# Editing a nanobody against an archaeal DUF424 family protein

The site on this archaeal DUF424 family protein posed a mixed chemical problem. Its strands presented hydrophobic side chains alongside polar amides and exposed backbone, while nearby loops carried acidic groups. A binder had to cover the greasy surface while giving buried polar atoms new partners in place of water.

Target sequence: MSKQKEMYIKEHNLDSGLMVAVCDTELVGKCFVDGELKLEITEGFYKGEEVTEREVIASLKLATIANLVGKRAIKCAVDNNFIADANVIFVDGVPHAQMVKF

Starting nanobody (VHH) sequence: QVQLQESGGGLEQPGGSLRLSCATSGVTDGINNLGWYRQAPGKQRELVATFLFGTLIRYADFVEGRFTISRDNAKNTVYLQMNGLRPEDTAVYYCHAVVLNFPRRGSDDYWGQGTQVTVSS

The predicted pose of the binder on its target:
Amino acid sequence: MSKQKEMYIKEHNLDSGLMVAVCDTELVGKCFVDGELKLEITEGFYKGEEVTEREVIASLKLATIANLVGKRAIKCAVDNNFIADANVIFVDGVPHAQMVKF
Amino acid sequence: QVQLQESGGGLEQPGGSLRLSCATSGVTDGINNLGWYRQAPGKQRELVATFLFGTLIRYADFVEGRFTISRDNAKNTVYLQMNGLRPEDTAVYYCHAVVLNFPRRGSDDYWGQGTQVTVSS
Repeated sequence: MSKQKEMYIKEHNLDSGLMVAVCDTELVGKCFVDGELKLEITEGFYKGEEVTEREVIASLKLATIANLVGKRAIKCAVDNNFIADANVIFVDGVPHAQMVKF
Repeated sequence: QVQLQESGGGLEQPGGSLRLSCATSGVTDGINNLGWYRQAPGKQRELVATFLFGTLIRYADFVEGRFTISRDNAKNTVYLQMNGLRPEDTAVYYCHAVVLNFPRRGSDDYWGQGTQVTVSS
């Protein structure tokens, strides 16, 4: 479990619950295109607090919805059973997934 | 529970531009997909462009870089900027949302009433 702050987490409070956006820090501000898919890593949606993997796990336990981008964010979520590998989409080699708790 | 209202359609010349708007209202915080479909007379409704998972964008092949989807969350509005219009783009354009059914599993589709785009030949 990494103790370095290598990810951003940004909380978005919805009427239905907590939504968190988790992104590997180096991806912010970048745009990836893969055929008909486009993924823009905007600061407004993704750039929040710099966090450790442990902090990401704690936030994902509380979130109703999570939006995850990047190898570290996705690996963290898969390893801790928040999402399945089958739910991961790749855009120009960048992994992306949504977690939804019902 | 989600209402969608399109605007911005009209008549244009080939090579021209239009900007479509879709205002969303009601219970919008469960919107998973939000975007645009179109239907020409005698054809099936087809995807044009949509946001997936709130942030991922998918375009139909026929868009060929001519259209750009965008959103303004402060105004709860999604846009379709249409450039390089062709006669084959003539269709009714529909705003479309997929909303997750918390706390129950599943989702519902919502459609606007549509806005006509006509490109003269």

None of these nanobodies was made or assayed; all structures and outcomes were computed. Residues are numbered sequentially along each chain, without an antibody numbering scheme. Each candidate was made by editing the best nanobody so far, called the parent, and was compared with it.

## p.Asn32Val

Against the parent, p.Asn32Val gave far weaker predicted binding. Asn32 in CDR1 had hydrogen-bonded to target Gln98, a bond that valine's side chain cannot make. The candidate had no reliable pose and was dropped, suggesting that this strand amide needed a polar partner.

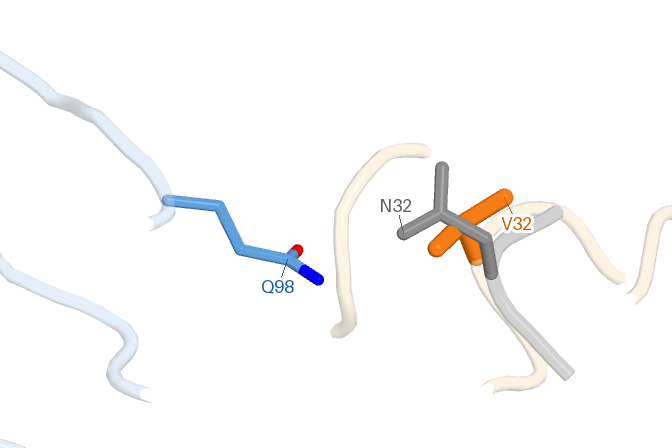
Edit p.Asn32Val near target Gln98, with the old side chain gray, the new one orange and target residues blue. Each close-up shows one of several predicted models, with close polar atoms joined by dashes; the description keeps to bonds found in a majority of the models.

## p.Arg105Leu

According to the prediction, p.Arg105Leu bound far worse than the parent. Arg105 in CDR3 had rested against target Phe102. Leucine kept hydrocarbon but gave up reach and charge, either of which might have mattered beside an aromatic ring. No dependable complex emerged, and the parent stayed.

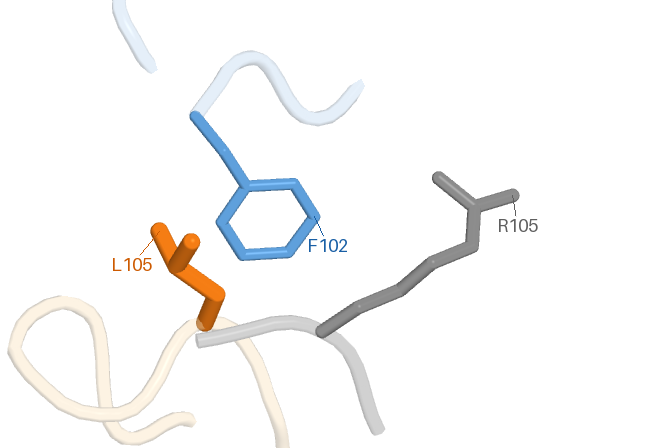
Edit p.Arg105Leu beside target Phe102.

## p.Leu56Lys/p.Arg58Ile

The takeaway for p.Leu56Lys/p.Arg58Ile was that modelled binding deteriorated sharply. In CDR2, Leu56 had nestled against target Leu37, Leu39 and His96, while binder Arg58 touched target Leu37. Placing a charge on that largely nonpolar patch was plausibly costly, but with paired edits and an uncertain pose, neither could be blamed alone. Both were discarded.

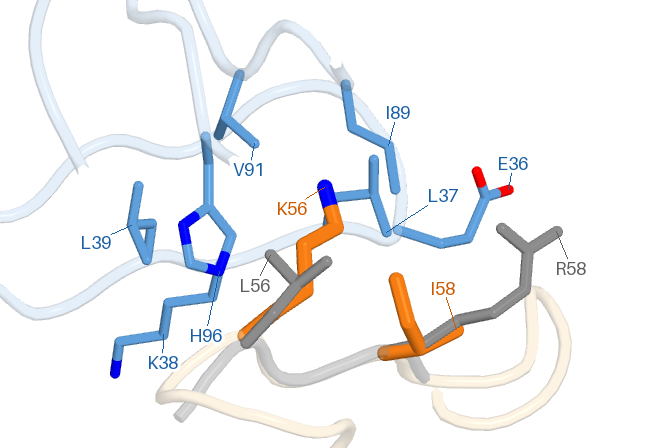
Edits p.Leu56Lys/p.Arg58Ile laid onto the parent's pose, near target Leu37, Leu39 and His96.

## p.Asp29Thr

Given p.Asp29Thr, expected binding was greatly diminished. Asp29 in CDR1 had lain against target Leu14, Asp15 and Ser16, hydrogen-bonding to the loop backbone and the serine side chain. Threonine removed a like charge near target Asp15, yet the candidate could not be placed reliably. The carboxylate's bonds may have outweighed its repulsion, and aspartate stayed.

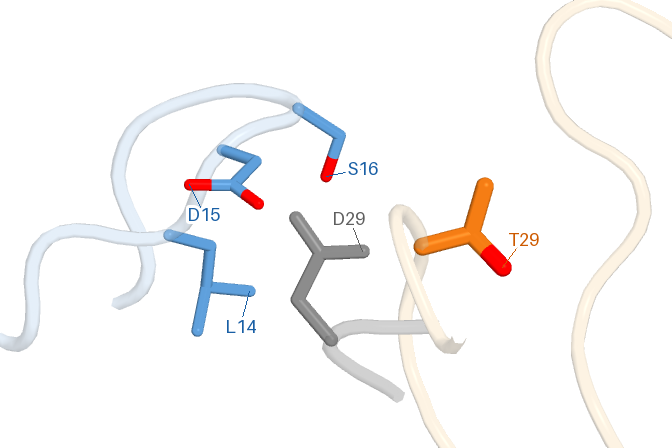
Edit p.Asp29Thr beside target Leu14, Asp15 and Ser16.

## p.Asp29Ser

After p.Asp29Ser, the interface was predicted to be much less stable. Serine offered the same target loop a hydroxyl without threonine's methyl group, but also yielded no trustworthy pose and was rejected. Branching alone therefore seemed a poorer explanation than loss of the carboxylate.

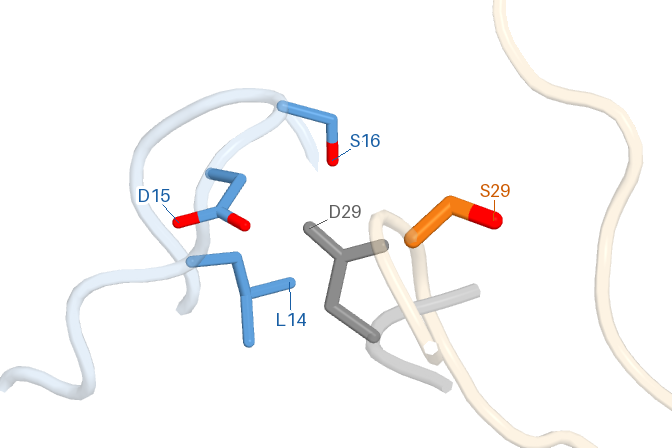
Edit p.Asp29Ser beside target Leu14, Asp15 and Ser16.

## p.Arg105Phe

Under p.Arg105Phe, computed affinity went down steeply. A ring might in principle have stacked on target Phe102, where binder Arg105 had rested, but no convincing arrangement appeared. Taken with the leucine result, this suggested that hydrophobicity could not replace arginine's long, charged side chain, which was retained.

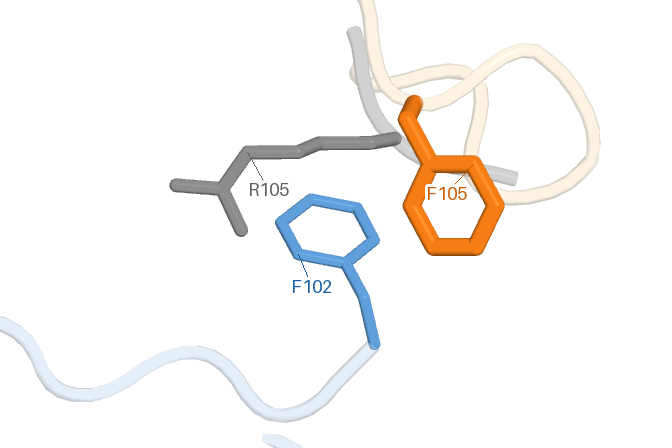
Edit p.Arg105Phe laid onto the parent's pose, beside target Phe102.

## p.Leu56Val/p.Ile57Leu

Compared with the parent, p.Leu56Val/p.Ile57Leu was a far weaker binder in the prediction. Binder Leu56 had covered the patch around target Leu39, while binder Ile57 lay against target Lys38 and paired with its backbone. Both edits preserved hydrophobicity but altered branching, so shape probably mattered along this strand. The pose was unresolved, and neither edit was kept.

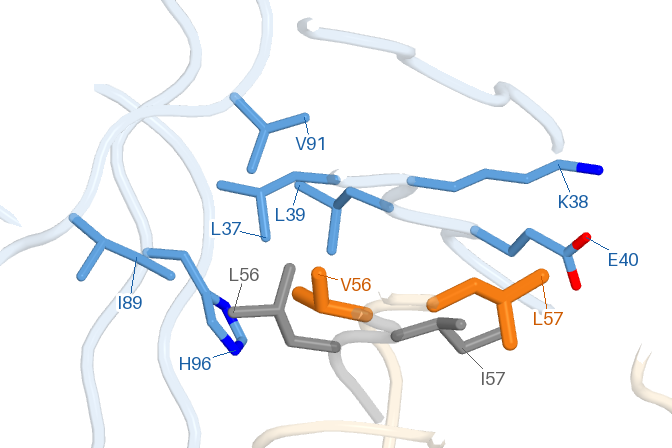
Edits p.Leu56Val/p.Ile57Leu along target Leu37, Lys38, Leu39 and Glu40.

## p.Phe102Trp

The prediction had p.Phe102Trp binding much worse than the parent. The binder's Phe102, in CDR3, had fitted among target Thr64, Ile65, Val100 and the target's own Phe102. The larger indole may have outgrown that space, although no reliable pose was available to show a clash. Phenylalanine stayed.

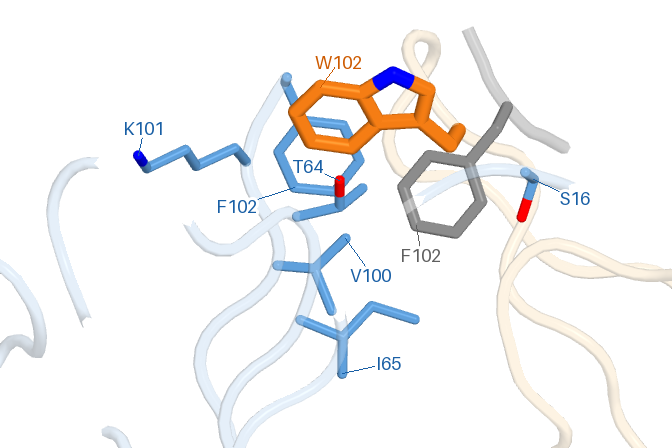
Edit p.Phe102Trp among target Thr64, Ile65, Val100 and Phe102.

## p.Arg104Ile

For p.Arg104Ile, the upshot was that predicted binding deteriorated severely. Arg104 in CDR3 had only grazed target Phe102, yet replacing it left the complex poorly defined. The contacts did not explain this result, and the edit was dropped.

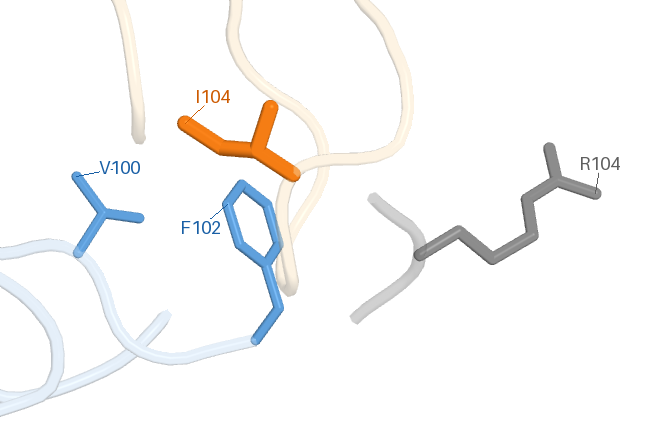
Edit p.Arg104Ile laid onto the parent's pose, near target Val100 and Phe102.

## p.Leu56Trp

With p.Leu56Trp, binding was expected to be much diminished. Tryptophan put a broad, rigid ring where binder Leu56 had met target Leu37, Leu39 and His96, and no credible pose followed. This isolated edit suggested a patch suited to leucine's size and shape, consistent with the lysine and valine candidates. The parent stood.

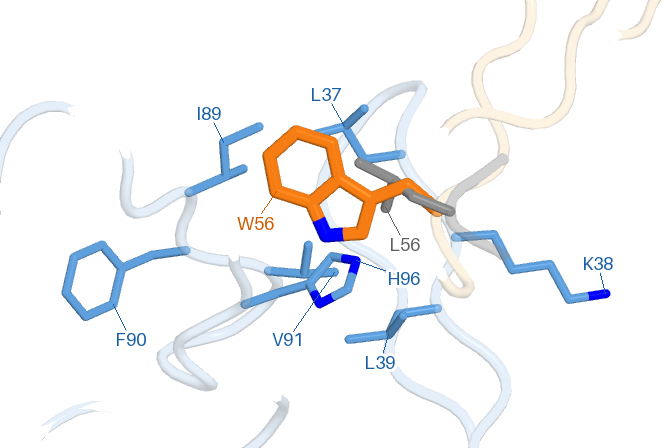
Edit p.Leu56Trp laid onto the parent's pose, near target Leu37, Leu39 and His96.

## p.Tyr59Trp

The modelled interface after p.Tyr59Trp was far more stable. Tyr59 in CDR2 had made a backbone-to-backbone hydrogen bond with target Glu36. Tryptophan preserved it and spread over target Val33, Glu36, Leu37 and Lys38, plausibly burying more surface.

Elsewhere, binder Asp29 lost its packing against target Asp15 and its bond to the backbone of target Ser16. The candidate became the parent.

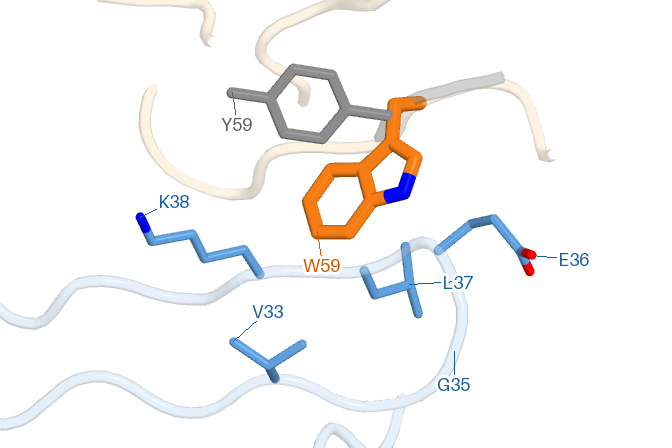
Edit p.Tyr59Trp beside target Val33, Glu36, Leu37 and Lys38.

## p.Asp29Thr/p.Phe53Gly

Under p.Asp29Thr/p.Phe53Gly, predicted affinity fell sharply. Phe53 in CDR2 had covered target Ile89, His96 and Gln98 and bonded through its backbone to target Asn67; glycine scarcely reached that surface. Binder Thr29 exchanged aspartate's contacts with target Leu14 and Asp15 for a backbone bond to target Ser16.

Binder Gly54 and Thr55 gained backbone bonds to target Asn67 and Glu40, respectively, but binder Leu56 lost target Leu39 and binder Trp59 lost target Leu37. Reduced packing was a plausible cost, though p.Asp29Thr had already fared badly alone. Neither edit was kept.

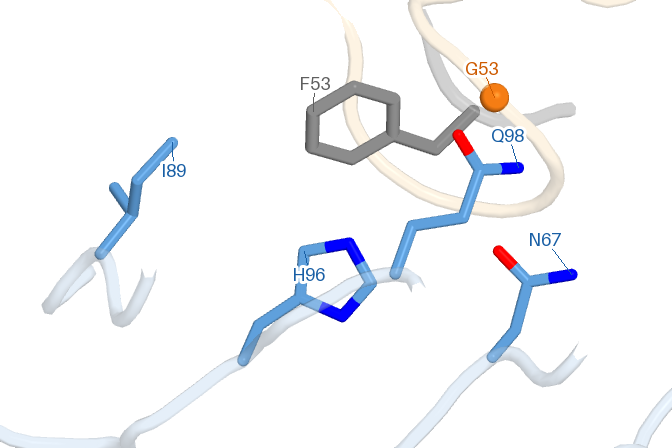
Edit p.Phe53Gly near target Asn67, Ile89, His96 and Gln98.

## p.Trp59Lys

Set against the parent, p.Trp59Lys gave much weaker computed binding. Lysine might have complemented target Glu36, but it removed the ring covering that residue and target Val33, Leu37 and Lys38. The candidate had no settled pose and was rejected. Since tyrosine and tryptophan had both supported a complex, an aromatic side chain seemed preferable here.

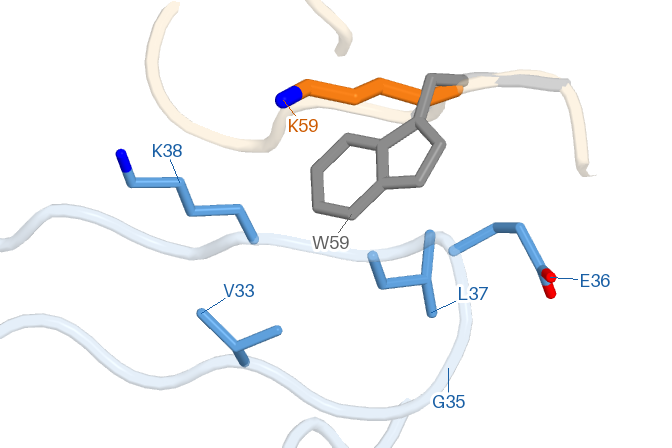
Edit p.Trp59Lys laid onto the parent's pose, near target Val33, Glu36 and Lys38.

## p.Leu56Trp/p.Pro103Met

According to the prediction, p.Leu56Trp/p.Pro103Met bound far worse than the parent. Binder Leu56 had still contacted target Leu37, Leu39 and His96, whereas Pro103 in CDR3 merely brushed target Phe102. The uncertain pose echoed p.Leu56Trp alone, although removing proline might also have loosened the loop. Both edits were discarded.

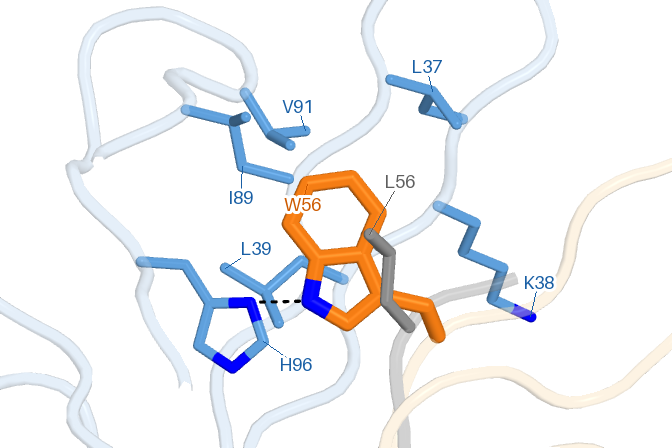
Edit p.Leu56Trp near target Leu37, Leu39 and His96.

## p.Gly30Tyr

The takeaway for p.Gly30Tyr was that predicted binding improved. Gly30 in CDR1 had made no lasting contact. Tyrosine lay against target Leu14, Ile65 and Gln98 and hydrogen-bonded to that glutamine, so a ring with a polar tip appeared to suit this mixed surface.

Neighboring binder Asp29 gained a bond to target Ser16. It lost its contact with target Leu14 and its bond to the target Asp15 backbone, but also escaped that residue's like charge. This candidate, carrying Tyr30 and Trp59, became the parent.

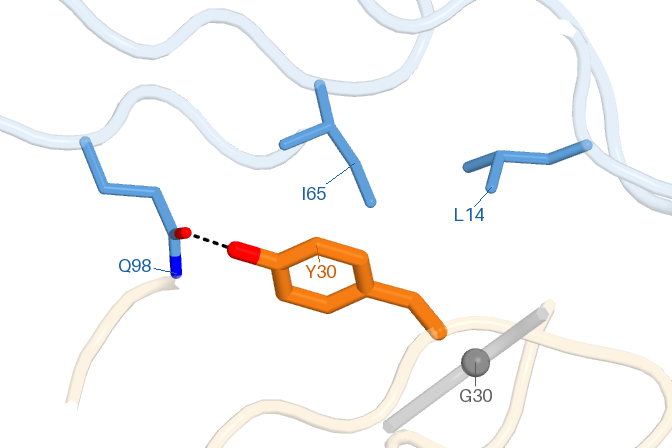
Edit p.Gly30Tyr among target Leu14, Ile65 and Gln98.

## p.Tyr30Val/p.Pro103Trp

Given p.Tyr30Val/p.Pro103Trp, expected binding was essentially unaltered. Binder Val30 still touched target Leu14 and Ile65 but lost target Gln98. Binder Trp103 found no steady partner where proline had brushed target Phe102.

CDR2 also adjusted: Phe53 gained packing against target His96 and Ala97 but lost its bond to target Asn67, and binder Thr55 traded target Tyr46 for the target Glu40 backbone. Nonpolar contact at position 30 may have sufficed, though compensating effects could not be excluded. The parent was retained.

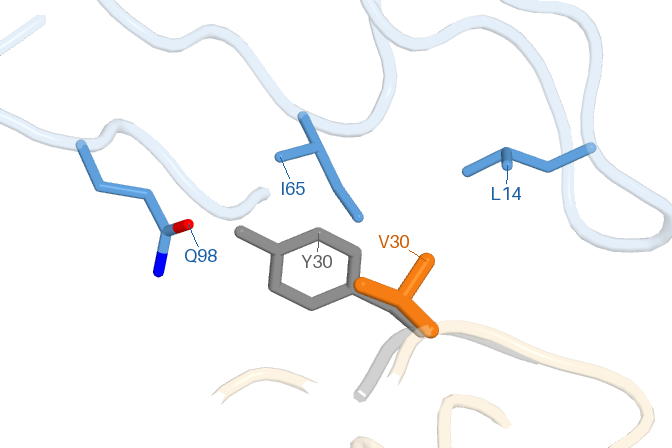
Edit p.Tyr30Val near target Leu14, Ile65 and Gln98.

## p.Gly54Val/p.Trp59Tyr

After p.Gly54Val/p.Trp59Tyr, the interface was predicted to be more stable. Gly54 in CDR2 had lacked a steady contact, whereas valine reached Phe45 on a target helix. Restoring binder Tyr59 surrendered tryptophan's packing but kept the backbone bond to target Glu36.

Binder Thr55 gained backbone pairing with target Glu40, which binder Ile57 now also touched. In exchange, binder Thr55 lost its bond to target Asn67, binder Leu56 lost target Leu37, and the binder's framework Asp61 approached the like charge of target Glu36. The helix contact and longer strand pairing plausibly outweighed these costs, but neither edit was isolated in this parent. Both were kept.

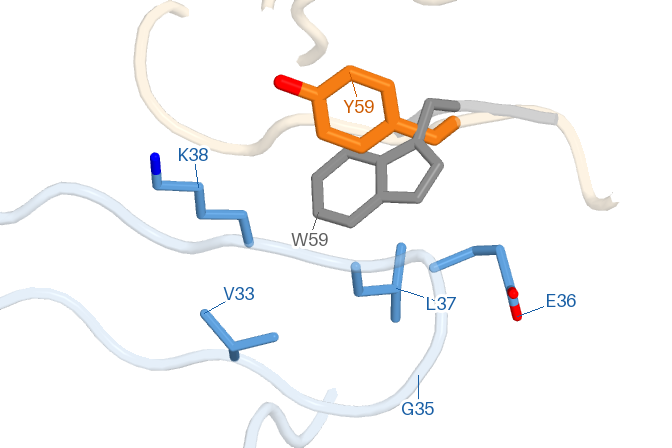
Edit p.Trp59Tyr beside target Val33, Glu36, Leu37 and Lys38.

## The resulting design: p.Gly30Tyr/p.Gly54Val

The best design overall differed from the start by p.Gly30Tyr/p.Gly54Val, since position 59 had returned to tyrosine. It was predicted to bind far better than the starting nanobody, with a confidently modelled interface.

Final sequence: QVQLQESGGGLEQPGGSLRLSCATSGVTDYINNLGWYRQAPGKQRELVATFLFVTLIRYADFVEGRFTISRDNAKNTVYLQMNGLRPEDTAVYYCHAVVLNFPRRGSDDYWGQGTQVTVSS

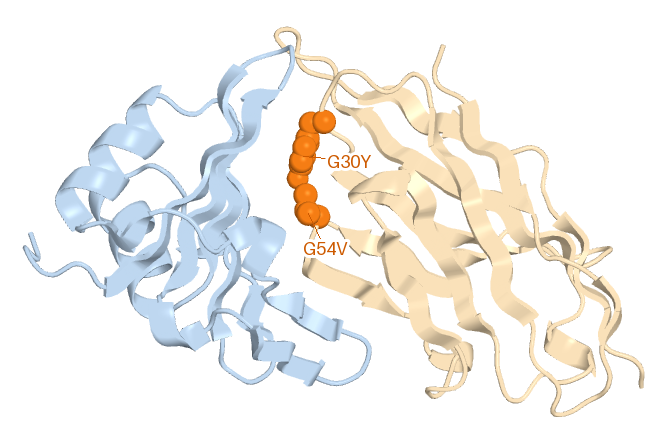
The whole final complex, with the target pale blue, the binder pale orange and the side chains from p.Gly30Tyr/p.Gly54Val as orange spheres.

## What this target wanted from a binder

The predictions favored a CDR2 whose backbone, at Thr55, Ile57 and Tyr59, paired with target Glu40, Lys38 and Glu36. Around that pairing, they favored binder Leu56 on the hydrophobic strand patch, an aromatic residue at 59 and, on evidence from paired edits, phenylalanine at 53 and a compact nonpolar side chain at 54 facing target Phe45.

In CDR1, they favored aspartate at 29, asparagine at 32 to partner target Gln98, and a side chain at 30 that covered target Leu14 and Ile65. In CDR3, they favored keeping Phe102 against target Ile65 and Val100, along with arginines at 104 and 105.

The changes they disfavored were enlarging binder Leu56 or Phe102, putting lysine at 59, and replacing Asp29 with a small hydroxyl residue or Asn32, Arg104 or Arg105 with a hydrophobic one. The edits that lasted added side chains where glycines had left nearby target surface unused.